Client: The target is a DUF4399 domain-containing protein, with this sequence: MVTIVEPTPNEVVTGSSVHVVLTLQNAKIVAQTTTNIRPDEGHIHLYVDNVLYSMNYQLEQDLPVHPGTYVLKAEFVAADHAPFSPRVLSPEVVFVVH

The starting binder is a nanobody: QVQLQESGGGLVQAGSSLRLACAATGSTDSIVLMGWYRQAPGKQRGMVAIITKLGQIVYADSVKGRFTISRDNAKNTVYLQMNSLKPEDTATYYCHAEAFYDVGGRPEISDYWGQGTQVTVSS

The two are predicted to dock like this:
Amino acid sequence: MVTIVEPTPNEVVTGSSVHVVLTLQNAKIVAQTTTNIRPDEGHIHLYVDNVLYSMNYQLEQDLPVHPGTYVLKAEFVAADHAPFSPRVLSPEVVFVVH
Amino acid sequence: QVQLQESGGGLVQAGSSLRLACAATGSTDSIVLMGWYRQAPGKQRGMVAIITKLGQIVYADSVKGRFTISRDNAKNTVYLQMNSLKPEDTATYYCHAEAFYDVGGRPEISDYWGQGTQVTVSS
Repeated sequence: MVTIVEPTPNEVVTGSSVHVVLTLQNAKIVAQTTTNIRPDEGHIHLYVDNVLYSMNYQLEQDLPVHPGTYVLKAEFVAADHAPFSPRVLSPEVVFVVH
Repeated sequence: QVQLQESGGGLVQAGSSLRLACAATGSTDSIVLMGWYRQAPGKQRGMVAIITKLGQIVYADSVKGRFTISRDNAKNTVYLQMNSLKPEDTATYYCHAEAFYDVGGRPEISDYWGQGTQVTVSS
């Protein structure tokens, strides 16, 4: 299970960057692209406003932002970048930048 | 819904080049990434190359420097230029796409696969 813990839902942030923090349960990040697929090994795809923003091998990243409203989703994907079946998606998080 | 159609496969000699194409039709504006996977008989399917809507690209180590993925957004088509082909590149090549679609006012993401195109590289 993957969850976005920062920013919190409907949080108002200021500045030009937001720190995104995820939690991952019953799985771990592996940085190597491999065909040896294990159901508990993979990495993160971060979606910003339904656009794939990053393919990340960490549970934290800084997202550059401008004033406006943002919608985040995270996905835990297999080590070959393919989605699991069923897909492992976080709840959606909306936040606002002033 | 998204439909994917691969083309450009064939039988070639080692050292040759091929260009695969994957045309996407349907709800193509919602596509967030496209890519190529391959599967040889008796082997697991493996990623070859992925390109995102923002232009981020990932290659499998075995094809870096030989294969190039590109996208023509006007045609909703992704290409795989395969240079310096080796017998170990022999496989069925599958196009893959991920796209968002709306379900009752909530966007959901699905993946789509083509039927595959055969690439055979002889010594």

How does it sit on the target?

Consultant: It has no reliably predicted position, so its contacts are unknown. All structures and outcomes here are computed, not measured, with each effect coming from a comparison of predicted interfaces. Numbering runs sequentially along each chain, without an antibody scheme.

Client: What happens with the binder replacements F100->Y and S110->D, both in CDR3?

Consultant: The modelled interface deteriorates. The pair adds a hydroxyl and a negative charge, but the binder's placement stays uncertain, so contacts offer no explanation.

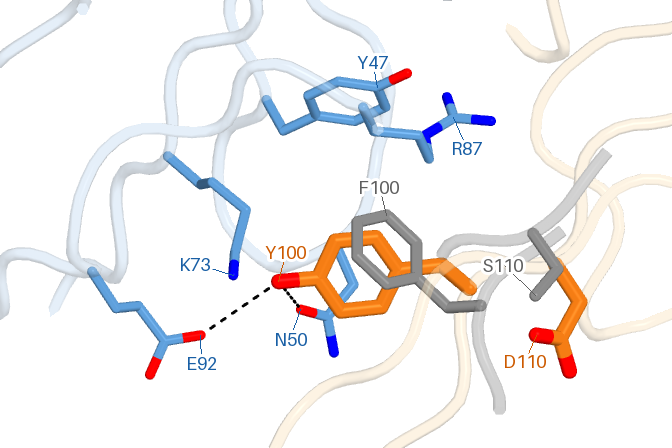
F100->Y and S110->D near target Y47, N50, K73 and R87, with old side chains gray, new ones orange and target residues blue. Each close-up shows one of several predicted models, with close polar atoms joined by dashes; a bond that most other predictions lack is treated as absent in the text.

Client: And V32->I in CDR1 with E98->S in CDR3?

Consultant: Enlarging one hydrophobic side chain while removing an acid gives a poorer modelled interface, again without a dependable pose.

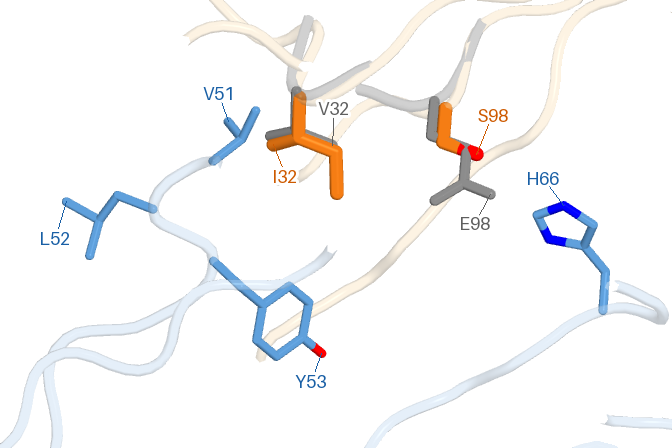
V32->I and E98->S near target V51, L52 and Y53, with the old binder laid onto the new pose.

Client: What about T52->Y in CDR2 with F100->I?

Consultant: CDR2 gains an aromatic ring, CDR3 loses one, and the modelled interface deteriorates. The position remains too uncertain to say why.

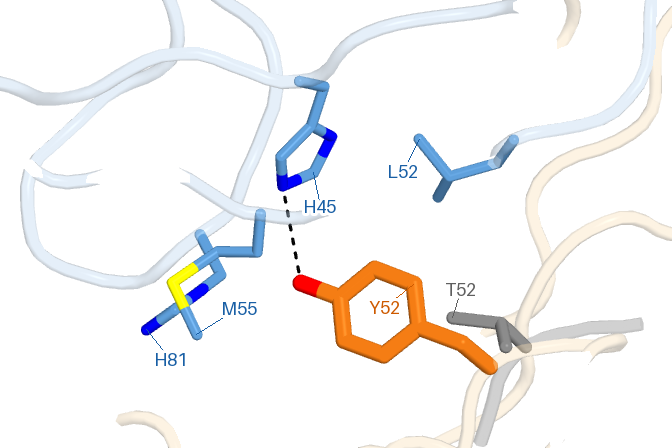
T52->Y beside target H45, L52, M55 and H81.

Client: Suppose CDR1 takes L33->R and CDR2 takes I50->L?

Consultant: That introduces a positive charge and shifts a hydrophobic branch. The design falls below the start and finds no settled position.

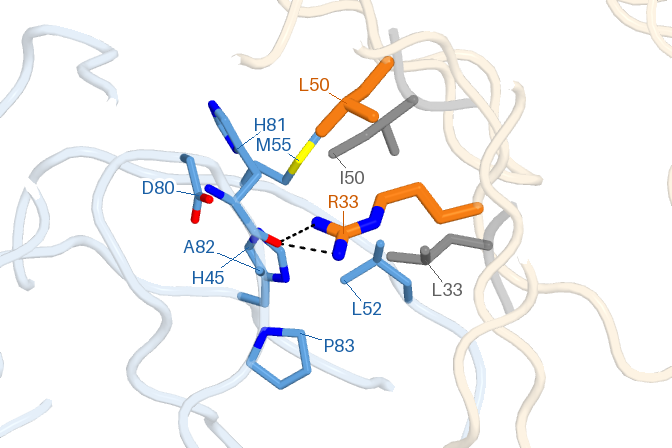
L33->R and I50->L near target H45, L52, M55 and H81.

Client: How about L33->Y and I50->A at those same positions?

Consultant: With one side chain larger and the other smaller, the modelled interface also deteriorates. There are no trustworthy contacts to interpret.

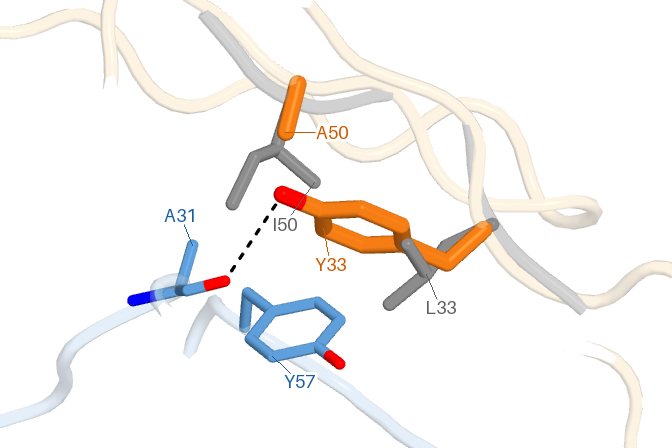
L33->Y and I50->A near target A31 and Y57, with the old binder laid onto the new pose.

Client: What does V32->N do alongside I109->S in CDR3?

Consultant: Two hydrophobic side chains turn polar, and the modelled interface worsens. Where this design sits is still unresolved.

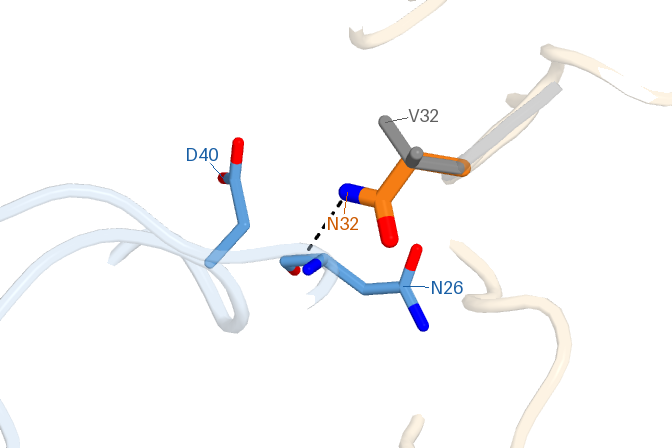
V32->N near target N26 and D40, with the old binder laid onto the new pose.

Client: And L33->F with I109->L?

Consultant: Both positions stay hydrophobic, yet the modelled interface deteriorates, with no clear pose. The starting design remains the current lead.

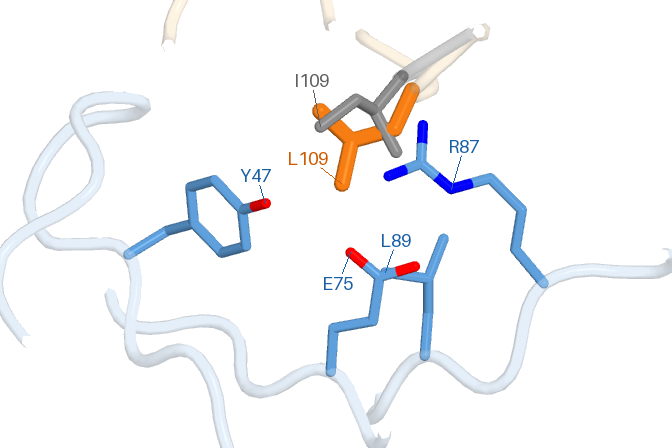
I109->L beside target Y47, E75, R87 and L89.

Client: What if I109->L comes with S110->F?

Consultant: Neither old residue has known contacts. The modelled interface improves, making this design the current lead. A credible pose emerges, with binder L109 against target Y47 and R87, while F110 only grazes R87. Leucine plausibly suits the tyrosine ring and the hydrocarbon stem of the arginine, though neither replacement can take sole credit.

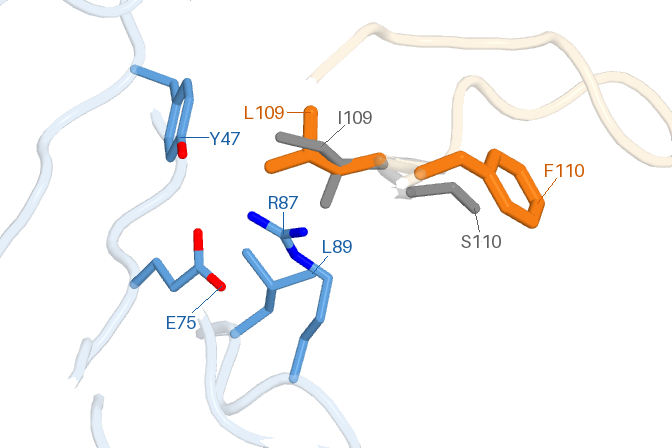
I109->L and S110->F beside target Y47, E75, R87 and L89.

Client: From there, what do E98->D and Y101->L do in CDR3?

Consultant: Binder E98 forms a salt bridge with target R87 and touches P83, but lies near the target's similarly charged E75. Binder Y101 has no consistent target contact. The modelled interface deteriorates sharply, and the pose becomes unreliable. Y101 might support the loop's shape, but this pair cannot separate the two effects.

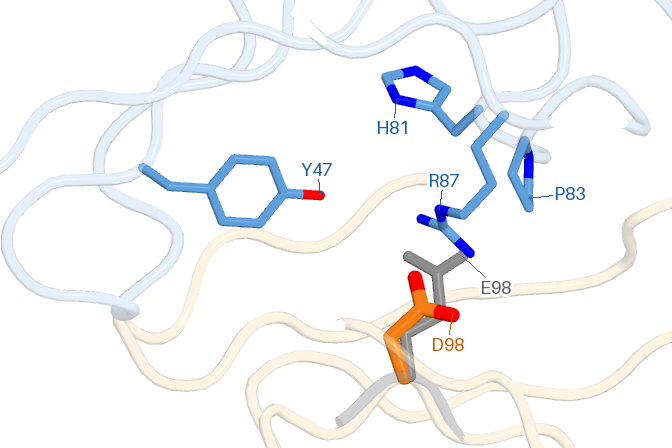
E98->D near target Y47, H81, P83 and R87, with the variant laid onto the earlier design's pose.

Client: And E98->D with P107->K, also in CDR3?

Consultant: Binder E98 starts with those same contacts, and P107 rests against target N50. Here the modelled interface improves greatly, so both replacements join the current lead.

Binder D98 keeps the bridge to target R87, gives up P83 and no longer crowds E75. Binder K107 still meets target N50, and its backbone hydrogen-bonds to K73. Elsewhere, binder Y37 gains contact with target D80 and a hydrogen bond to the A82 backbone, while binder L109 reaches target L89.

The shorter acid probably eases repulsion, and replacing proline frees the backbone and restores its amide hydrogen. Neither effect is isolated, but aspartate can evidently fit, which casts suspicion on Y101->L in the previous design.

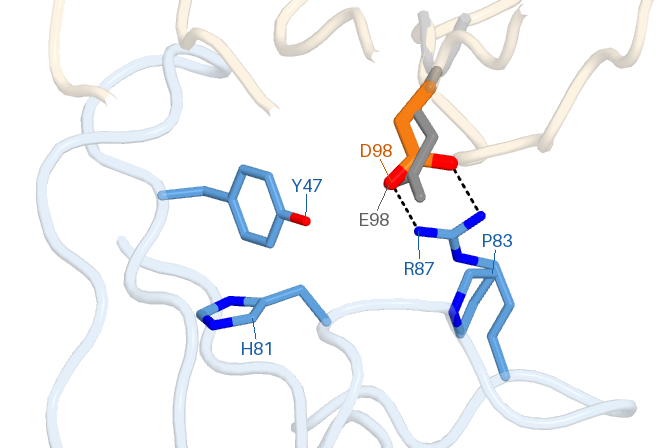
E98->D beside target Y47, H81, P83 and R87.

Client: How does L33->I fare with L109->M?

Consultant: Binder L33 lies against target L52, and binder L109 against target Y47, R87 and L89. The modelled interface deteriorates badly, leaving no dependable pose. Both replacements are hydrophobic, so shape probably matters at one site or both.

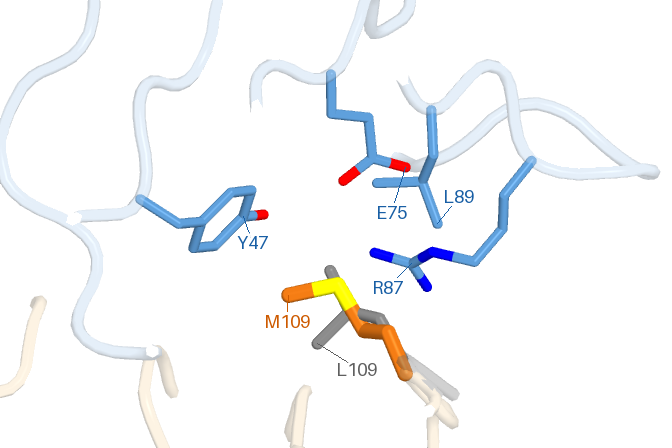
L109->M among target Y47, E75, R87 and L89.

Client: What about L33->F with L109->V?

Consultant: The same leucine contacts are involved. Again there is a large deterioration, and the placement turns uncertain. Phenylalanine may be too bulky or valine too short, but no contacts confirm either idea. The current lead keeps both leucines.

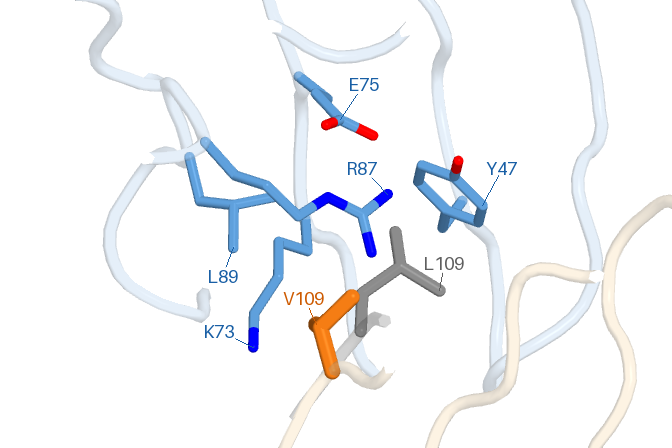
L109->V among target Y47, K73, R87 and L89.

Client: In CDR2, what follows from L54->M and Q56->Y?

Consultant: Binder L54 touches target V51 and Y53, while binder Q56 hydrogen-bonds to the Y53 backbone and leans on target M55. The modelled interface gets much worse. M54 retains both neighbours, but Y56 merely brushes target Y53 and S54. Losing the glutamine's hydrogen bond and packing is the likelier cause, although methionine may contribute.

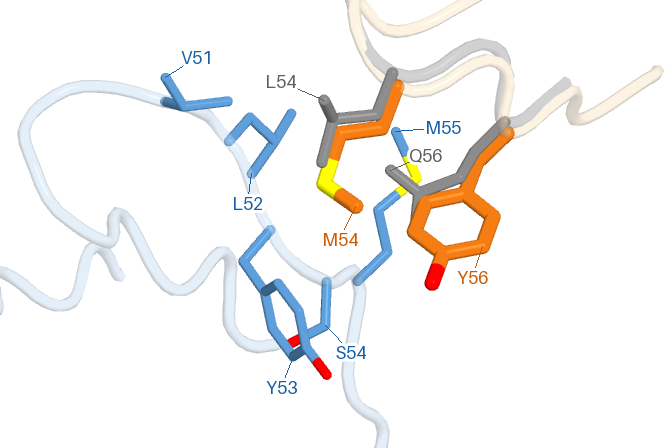
L54->M and Q56->Y along target V51, Y53, S54 and M55.

Client: And T52->S together with F110->S?

Consultant: Binder T52 sits against target L52 and M55, and binder F110 hardly reaches target R87. The modelled interface is essentially unchanged, and the current lead stays. Each serine only skims its predecessor's partners. Binder I50 gains target M55, while binder V32 loses target Y47 and L52, and binder L54 loses target Y53. Unless the effects cancel, neither the threonine's methyl nor the phenyl ring seems essential.

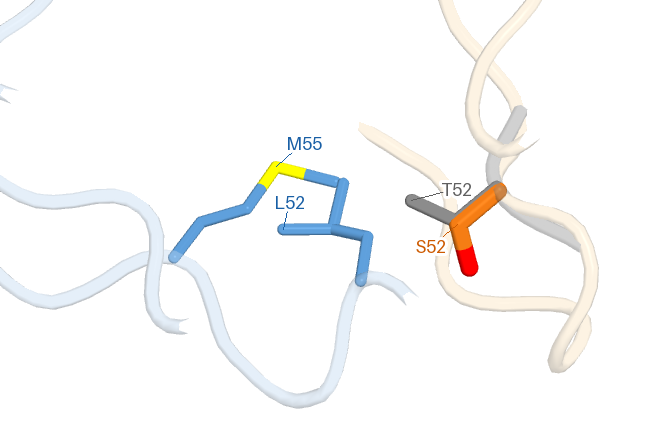
T52->S beside target L52 and M55.

Client: What comes of I50->R with D111->N in CDR3?

Consultant: Binder I50 contacts target H81, and binder D111 contacts target P83. The modelled interface deteriorates steeply, and the binder can no longer be placed reliably. A long, charged arginine may fit poorly by this target loop, or the lost acid may matter.

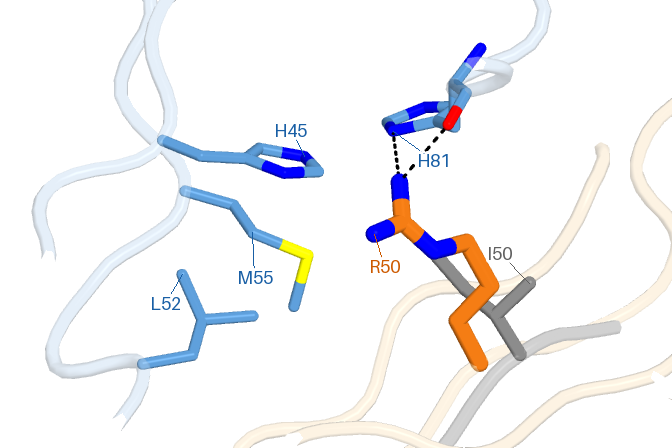
I50->R near target H45, L52, M55 and H81.

Client: How about T52->S with L109->G?

Consultant: Binder T52 meets target L52 and M55, and binder L109 spans target Y47, R87 and L89. A large deterioration follows. S52 keeps only target L52, and G109 scarcely reaches R87. Binder D98 now sits near target E75, K107 loses its hydrogen bond, and other packing shifts. Since T52->S is tolerated alongside F110->S, removing the leucine side chain is the probable cause.

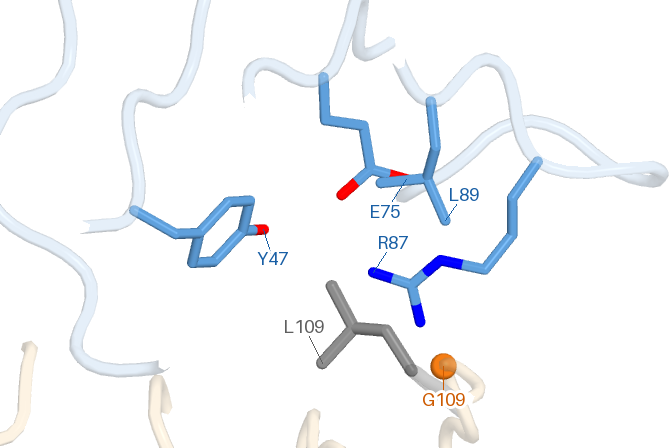
L109->G among target Y47, E75, R87 and L89.

Client: And I50->V with D111->G?

Consultant: The old residues touch target H81 and P83, respectively. The modelled interface deteriorates severely, with no reliable pose. Trimming both side chains may remove support for that target loop, though their shares are unknown.

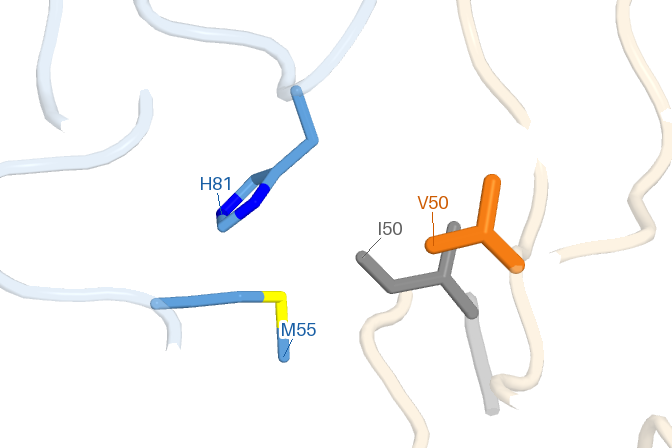
I50->V beside target M55 and H81.

Client: Which design comes out best overall?

Consultant: The one carrying E98->D, P107->K, I109->L and S110->F. Its modelled interface is greatly improved over the start and confidently predicted. Its sequence is: QVQLQESGGGLVQAGSSLRLACAATGSTDSIVLMGWYRQAPGKQRGMVAIITKLGQIVYADSVKGRFTISRDNAKNTVYLQMNSLKPEDTATYYCHADAFYDVGGRKELFDYWGQGTQVTVSS

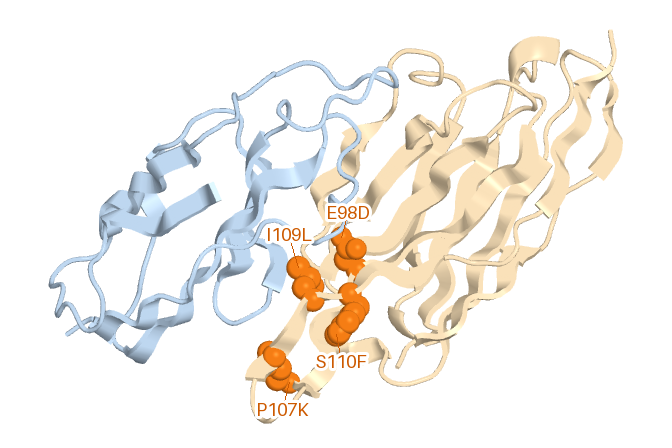
The whole final complex, with the target pale blue, the binder pale orange and side chains that differ from the start as orange spheres.

Client: So what does this target want from a binder?

Consultant: In CDR3, the predictions favor leucine at 109, against target Y47, R87 and L89, and a short acid at 98 that pairs with target R87 while avoiding E75. Alongside that aspartate they favor lysine over proline at 107, possibly for its backbone bond to target K73. Binder F100 adds packing against target Y47, N50 and K73.

Along the target strand from V51 to M55, they favor keeping the binder's hydrophobic V32, L33 and L54, with Q56 bonding to the strand's backbone. The target loop from D80 to P83 meets binder I50, V58 and D111, plus the framework: Y37 gives hydrogen bonds, M47 packing and R45 a salt bridge to D80. V58 and those framework residues are never varied, so their importance is inferred from contacts alone.

Binder positions 52 and 110 appear to tolerate serine. The predictions argue against shrinking or reshaping L109, replacing L33 or Y101, putting tyrosine at 56, or altering I50 and D111 together. Each warning rests on paired replacements, so the blame on any single residue remains an inference.